User: The target is a CHY-type domain-containing protein: MDTNRTETDGRGITADDTGDSDRRTTRIPDTDGRFVVPLRGVAVDSETRCAHWDSPVDVVALRFGCCEAYYPCDACHDAVTNHEAEPWPRDRFDESAALCGRCRATLPARVFLDADDACPRCGVAFNPGCRAHVDRYFEV

The starting nanobody, numbered sequentially like the target, is: EVQLVESGGGQVETGGSLRLSCQASGSTFSNWDGAWFRQRPGKEREFVATINYDGDRKTYGSSVKGRFTISRDNAKSTVYLQMNSLKPEDTAVYYCYAIDTVTISWGQGTQVTVSS

In silico complex, binder last:
């Protein structure tokens, strides 16, 4: 699995790095310290874009039922964990399960799924393709 | 800790109006987005309206757009839902919801019944 923390942390965002070097890969059991929620992924920027989805609208991280941590996508989950991905369970849709990468609001699954492809707090556009793949992330 | 208290529910005839209020108590209210959801008999909760913390951004569900208006008064720590042109299909328990950046609070719900 992951090495000790010195190898991972030695190349991440530091006090001396510029904002352009804000990409960070975080693997279990660590979490990305820039976020108040437990979040992991591959080459994650400060607005939760990742190595797999890096467009202006890829600014959402989603909570998985298996470990209750947030990942920008299912590929990030699979790359940085050692267990099978499980979608967020339907009976917990009133709990926080999405994070807006722009304004850092957390949203219940029920709010996120009913949002009009934009953050209800800050208005940033979300990738409309998330609805095409919603069953990978939520028990719908 | 934050508590939400809904009021304004009740029974009204078709075509009538009601105004729901959701007053927050506890910590600061001004950082919260407000929302209303409803649960009709035998259905899951569904989205009604949202309003962001400073009131600049409002969104509505398609079934209520044009009839319902969400608003807030941050000095009173209160979010409102003005419901006009009510229909029997609007009969539901209405839930107030508030979020700050890391916490989510739901109210206990208030019953709205629209008679034909």
């Amino acid at each position: 699995m992951d090495t000790n923390r010195t190898e991972t942390d030695g190349r991440g965002i530091t006090a001396d790095d510029t904002g352009d070097s804000d990409r960070r890969t975080t693997r279990i059991p660590d979490t990305d310290g820039r976020f108040v929620v437990p979040l992991r992924g591959v080459a994650v920027d400060s607005e939760t874009r990742c190595a797999h989805w890096d467009s202006p609208v890829d600014v959402v991280a989603l909570r998985f039922g298996c470990c209750e941590a947030y990942y920008p996508c299912d590929a990030c989950h699979d790359a940085v964990t050692n267990h099978e991905a499980e979608p967020w369970p339907r009976d917990r849709f009133d709990e926080s399960a999405a994070l807006c990468g722009r304004c850092r609001a957390t949203l219940p699954a029920r709010v996120f799924l009913d949002a009009d492809d934009a953050c209800p707090r800050c208005g940033v556009a979300f990738n409309p393709g998330c609805r095409a793949h919603v069953d990978r992330y939520f028990e719908v | 800790e934050v508590q939400l208290v809904e009021s304004g529910g009740g029974q009204v005839e078709t075509g009538g109006s009601l105004r729901l209020s959701c007053q927050a108590s506890g910590s600061t209210f001004s950082n919260w987005d407000g929302a209303w959801f409803r649960q009709r008999p035998g259905k899951e909760r569904e989205f009604v309206a949202t309003i962001n913390y400073d009131g600049d951004r409002k969104t509505y569900g398609s079934s209520v757009k044009g009839r319902f208006t969400i608003s807030r008064d941050n000095a009173k720590s209160t979010v409102y839902l003005q419901m006009n042109s009510l229909k029997p299909e609007d009969t539901a328990v209405y839930y107030c919801y508030a979020i700050d950046t890391v916490t989510i609070s739901w109210g206990q719900g208030t019953q709205v019944t629209v008679s034909s």

Expert: All structures and outcomes here are computed predictions, with no binding measurements behind them.

User: What does Asp33→Arg + Tyr53→Asn + Tyr97→Asp + Thr101→Asn do in the nanobody?

Expert: It is predicted to impair binding. In the starting design, binder Asp33 forms a salt bridge with target Arg121, binder Tyr53 lies against that arginine, and binder Tyr97 rests on target Pro108. The mutant cannot be placed reliably. Charge repulsion at position 33 and lost aromatic packing are plausible causes.

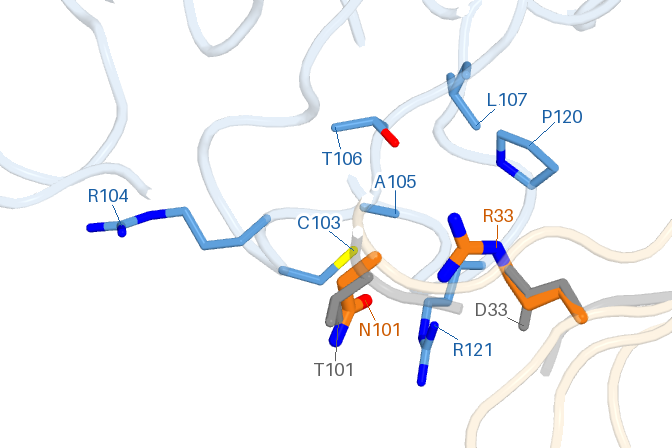
Asp33→Arg and Thr101→Asn overlaid on the earlier pose near target Arg121 and Thr106, with old side chains gray, new ones orange and target residues blue. Only one of the repeated predictions is pictured each time, with dashes for its possible hydrogen bonds; the text goes by what most predictions agree on, which may be fewer bonds.

User: What about Asn31→Val + Asp33→Asn + Asn52→Tyr + Ile99→Val?

Expert: Computed binding goes down relative to the start. Binder Asn31, Asp33 and Asn52 all make polar contacts with target Arg121, while binder Ile99 only grazes the target. The new arrangement is uncertain, but neutralizing position 33 and enlarging position 52 may disrupt the cluster around that arginine.

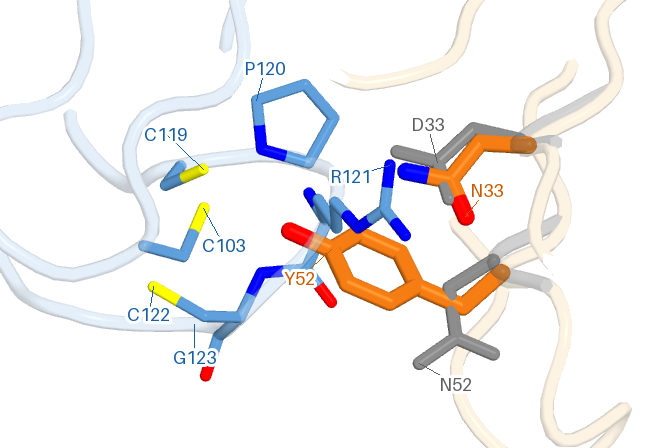
Asn52→Tyr and Asp33→Asn superimposed on the earlier pose beside target Pro120 and Arg121.

User: And Ile99→Trp + Thr101→Tyr + Ile104→Thr?

Expert: This is predicted to improve binding greatly, and it becomes the best design so far. In the binder's CDR3 loop, positions 99 and 101 previously made only glancing contact. Trp99 now covers target Pro108 and Val111 and hydrogen-bonds to the backbone of target Thr106. Tyr101 meets target Val36 and Thr106, with a backbone hydrogen bond to the latter. Binder position 104 trades packing against target Ser96 and Pro108 for a hydrogen bond to the backbone of target Asp94. The larger rings probably fill unused space, though no single mutation can take the credit.

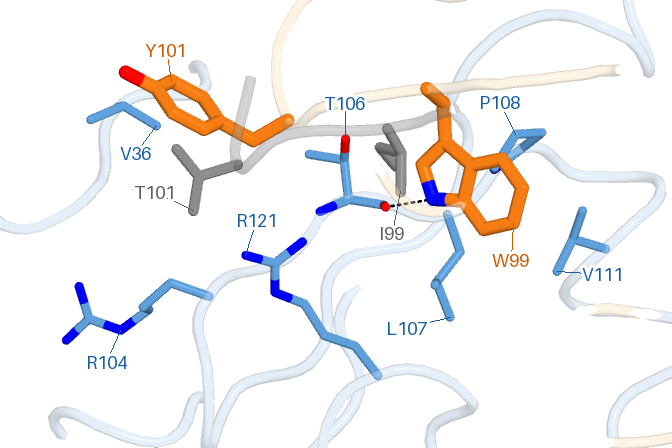
Thr101→Tyr and Ile99→Trp with target Val36, Thr106, Pro108 and Val111.

User: How does Asp33→Met + Asp100→Leu + Tyr101→Arg + Thr104→Leu compare with that?

Expert: Computed binding drops sharply, and no dependable complex emerges. Methionine cannot keep the salt bridge to target Arg121, and leucine lacks the hydroxyl that binder Thr104 may use to bond with target Asp94. Binder Asp100 and Tyr101, both previously bonded to target Thr106, change too, so the cause is unresolved.

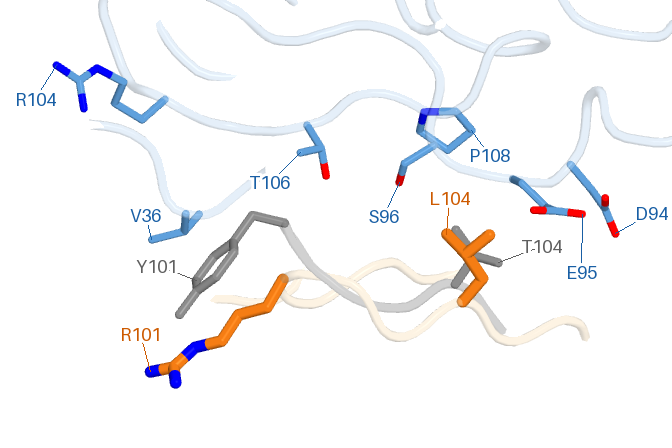
Tyr101→Arg and Thr104→Leu laid over the earlier pose near target Val36, Asp94 and Thr106.

User: What happens with Tyr97→Phe alone?

Expert: Computed binding goes up, and the mutation is kept. Binder Tyr97, at the base of CDR3, hydrogen-bonds to the backbone of target Asp94. Phenylalanine gives up contact with that residue but stays against target Pro108 and Val111, while binder Arg57 gains contact with target Pro120. The nonpolar patch may favor a plain ring because burying a hydroxyl means stripping away its water.

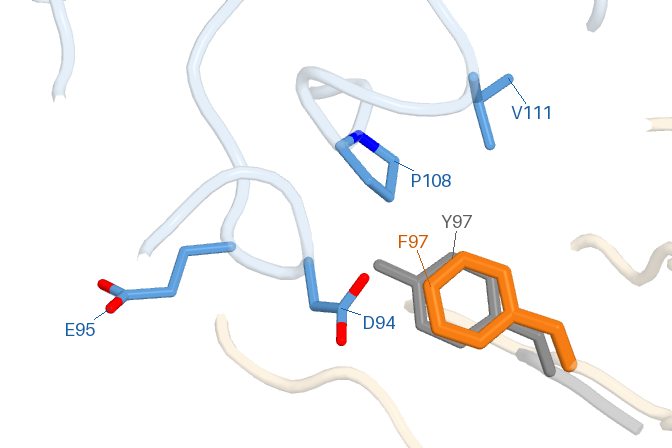
Tyr97→Phe among target Asp94, Pro108 and Val111.

User: What follows from Arg57→Ile + Lys58→Thr + Phe97→Tyr + Trp99→Leu?

Expert: The set is predicted to impair binding severely. Before, binder Arg57 in CDR2 bonds to the backbone of target Cys119, binder Lys58 has no stable partner, and binder Phe97 and Trp99 share target Pro108 and Val111. The mutant's contacts are unclear, but it reverses a favorable mutation at 97 and probably covers less of that patch.

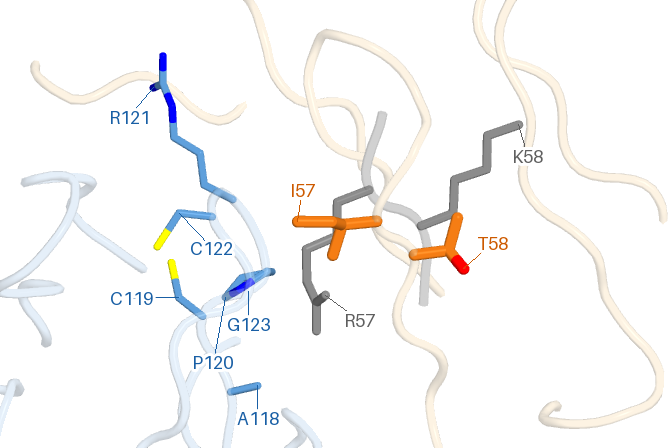
Arg57→Ile and Lys58→Thr near target Cys119, Pro120 and Gly123.

User: And Arg57→Tyr + Phe97→Tyr + Trp99→Leu + Thr104→Ser?

Expert: Computed binding falls steeply, with no trustworthy placement. Leucine lacks the ring NH with which binder Trp99 can bond to the backbone of target Thr106, and serine offers target Asp94 and Pro108 less surface than threonine. Sharing the mutations at 97 and 99 with the previous mutant makes those suspects, without isolating either.

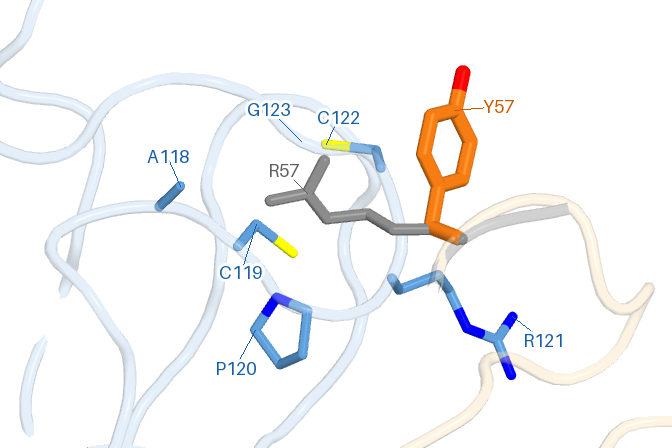
Arg57→Tyr set onto the earlier pose by target Cys119, Pro120 and Gly123.

User: How does Arg57→Phe + His at 104, that is, Thr104→His, fare?

Expert: The pair is predicted to improve binding, and both carry forward. Binder Phe57 still lies on target Pro120 and Gly123, though the bond to Cys119 disappears. Binder His104 keeps the bond to the backbone of target Asp94 and touches Glu95 instead of Pro108. Binder Asp100 loses its backbone bond to target Thr106. A better fit of flat rings against these loops may outweigh the lost bonds.

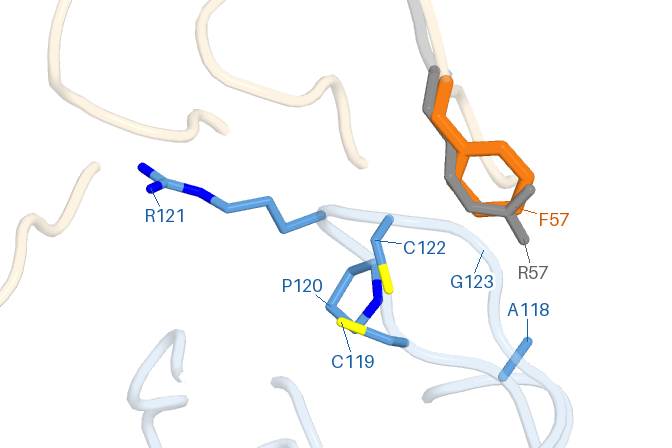
Arg57→Phe beside target Cys119, Pro120 and Gly123.

User: What does Asn52→Arg do?

Expert: Computed binding goes down by a wide margin. Like asparagine, binder Arg52 touches target Arg121 and bonds to its backbone. However, binder Asn31 loses its bond to that arginine, binder Asp33 stops packing against it, and binder Tyr101 loses its bond to target Thr106. A long, positive side chain here seems to unsettle other contacts.

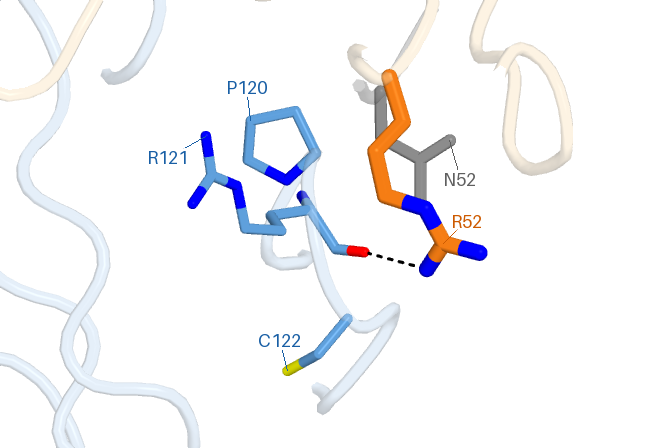
Asn52→Arg with target Pro120, Arg121 and Cys122.

User: And Tyr53→Glu?

Expert: It is predicted to impair binding heavily. The binder's CDR2 tyrosine lies against target Arg121, whereas glutamate hardly reaches it, and binder Asp33 also loses its packing there. An opposite charge apparently cannot replace the broad face of a ring.

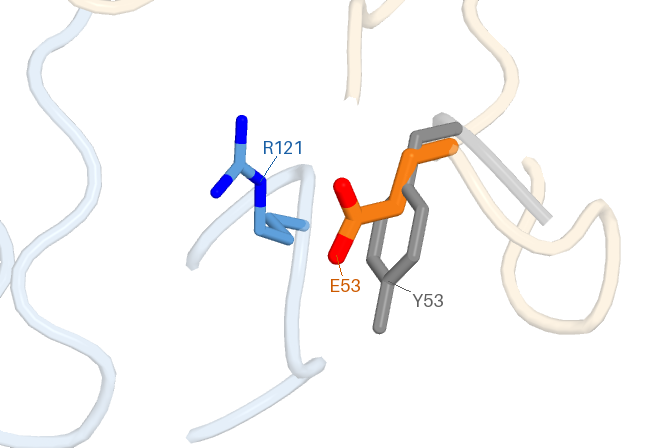
Tyr53→Glu next to target Arg121.

User: What about Asp33→Ser + Phe97→Met + Asp100→Asn?

Expert: Computed binding is far lower, and the docking is uncertain. Serine removes the charge paired with target Arg121, and flexible methionine replaces the ring against target Asp94, Pro108 and Val111. Either could matter more than changing binder Asp100, which only brushes the target.

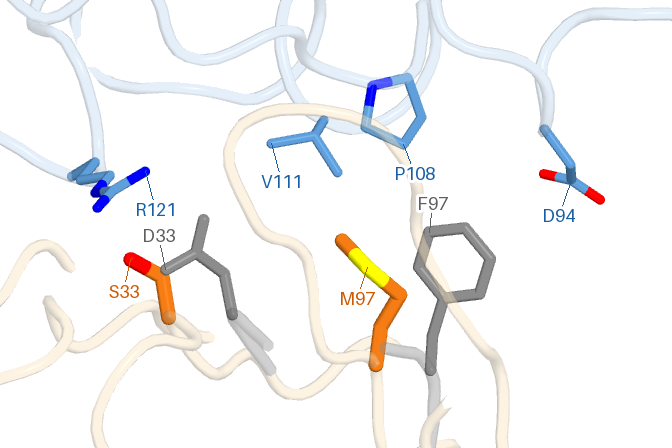
Phe97→Met and Asp33→Ser with target Pro108, Val111 and Arg121.

User: What comes of Asn52→Thr + Phe97→Tyr + Trp99→Tyr + His104→Phe?

Expert: A large loss of binding is predicted. Binder Asn52, Trp99 and His104 previously bonded to the target backbone at Arg121, Thr106 and Asp94, respectively. Their replacements may miss those bonds, and position 97 regains its hydroxyl, but there is no reliable structure to check.

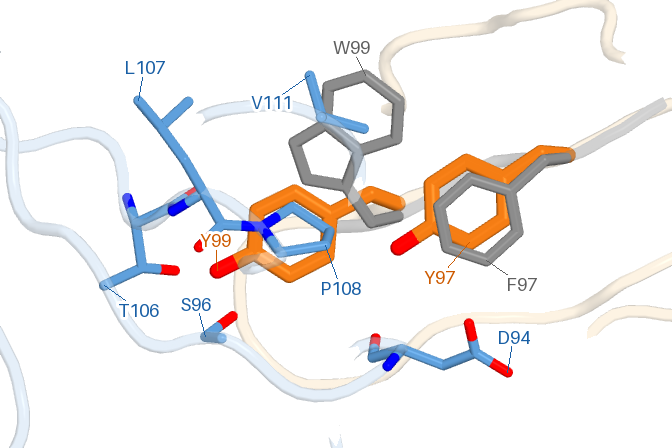
Trp99→Tyr and Phe97→Tyr overlaid on the earlier pose near target Thr106, Pro108 and Val111.

User: And Phe57→Val + Asp100→Ile + Tyr101→Trp + His104→Asp?

Expert: Computed binding plunges, leaving the new contacts undefined. Aspartate at binder position 104 could be repelled by target Asp94 and Glu95, which histidine touched, and valine may cover target Pro120 and Gly123 less well. Any effect of the two mutations near target Thr106 cannot be separated out.

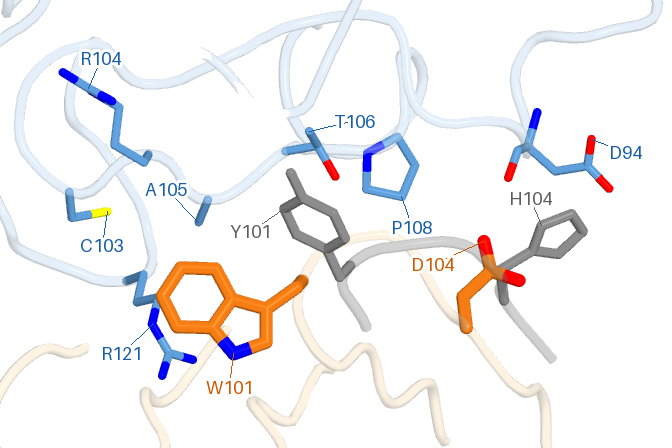
Tyr101→Trp and His104→Asp with target Asp94, Thr106 and Pro108.

User: How about Lys58→Thr + Asp100→Trp + Tyr101→Phe + Val102→Asp?

Expert: Computed binding goes up, making this the best design so far. Binder Phe101 keeps the backbone bond to target Thr106 and adds one to Ser96. Binder Thr58 has no lasting contact, while Trp100 skims target Arg121 and Asp102 skims target Ser96 and Thr106. Meanwhile, binder Phe97 loses contact with target Asp94, and binder Trp99 loses its bond to target Thr106. These contacts do not clearly explain the gain.

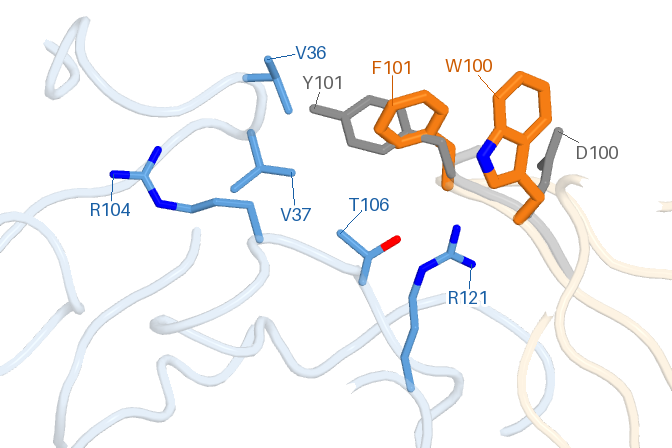
Tyr101→Phe and Asp100→Trp near target Val36, Thr106 and Arg121.

User: What does Phe57→Asn + Trp99→Val + Trp100→Gln + Phe101→Leu do?

Expert: It is predicted to impair binding greatly, with no convincing fit. Every mutation removes an aromatic side chain, including those against target Pro120 and Gly123 and against target Pro108 and Val111. The smaller replacements probably leave those surfaces poorly covered.

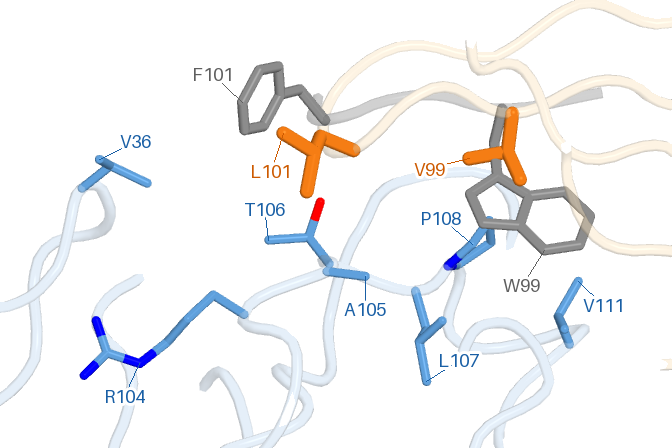
Trp99→Val and Phe101→Leu superimposed on the earlier pose by target Thr106, Pro108 and Val111.

User: And Asp33→Leu + Tyr53→His + Phe97→Gly?

Expert: Computed binding goes far down. The mutant's position is unresolved, but leucine cannot form the salt bridge to target Arg121, histidine offers that arginine a smaller ring, and glycine has no side chain for target Pro108 and Val111. Both patches probably suffer.

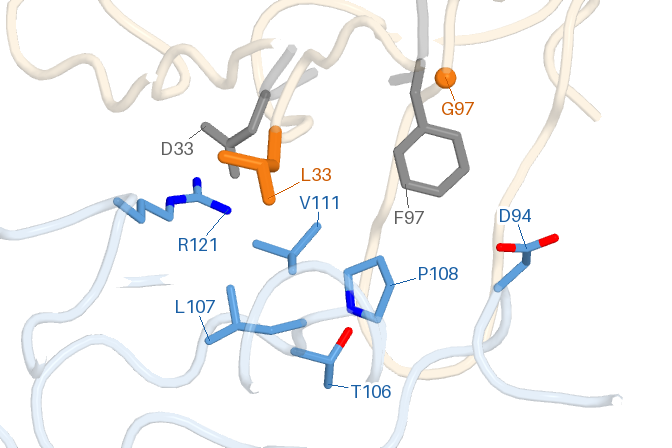
Asp33→Leu and Phe97→Gly with target Pro108, Val111 and Arg121.

User: What about Asn52→Gln + Trp99→Thr + Phe101→Pro + His104→Ile?

Expert: This is predicted to impair binding severely, and no clear arrangement results. Proline lacks a backbone NH and may disrupt the bonds from binder position 101 to target Ser96 and Thr106. The other mutations could weaken packing against target Pro108 and the bonds to target Arg121 and Asp94.

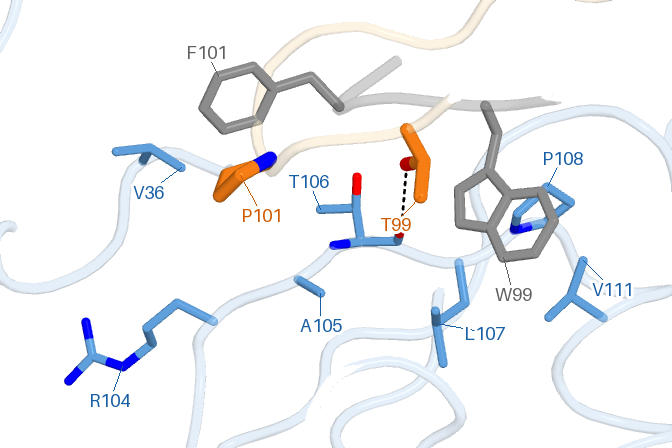
Trp99→Thr and Phe101→Pro near target Thr106, Pro108 and Val111.

User: Which design is best overall, and what does this target want?

Expert: The best carries Arg57→Phe + Lys58→Thr + Tyr97→Phe + Ile99→Trp + Asp100→Trp + Thr101→Phe + Val102→Asp + Ile104→His. Its interface is confidently modelled, and its predicted binding is far better than the start's: EVQLVESGGGQVETGGSLRLSCQASGSTFSNWDGAWFRQRPGKEREFVATINYDGDFTTYGSSVKGRFTISRDNAKSTVYLQMNSLKPEDTAVYYCFAWWFDTHSWGQGTQVTVSS

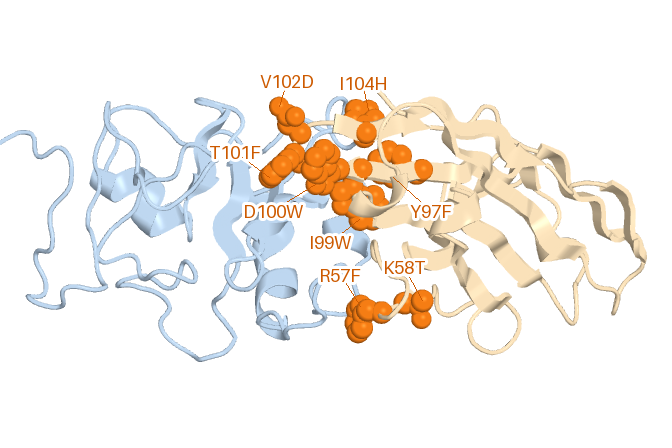
The final complex, with the target pale blue, the binder pale orange and side chains that differ from the start as orange spheres.

The predictions favor surrounding target Arg121 with the binder's acidic Asp33, compact polar Asn52 and aromatic Tyr53, supported by a backbone bond from Asn31. They also favor binder Phe97 and Trp99 over the nonpolar patch at target Pro108 and Val111.

Other preferences rest on combined mutations: a ring at binder position 57 against target Pro120, an aromatic residue at 101 that preserves backbone bonding to target Thr106, and a hydrogen-bonding residue at 104 facing target Asp94. The binder's framework residues Phe37, Glu44, Phe47 and Trp106 also make contact but are untested.

Single mutations argue against arginine at binder position 52, glutamate at 53 and tyrosine at 97. Less directly, the predictions disfavor removing the negative charge at 33 or shrinking Trp99. Close aromatic packing appears to matter more than keeping every hydrogen bond.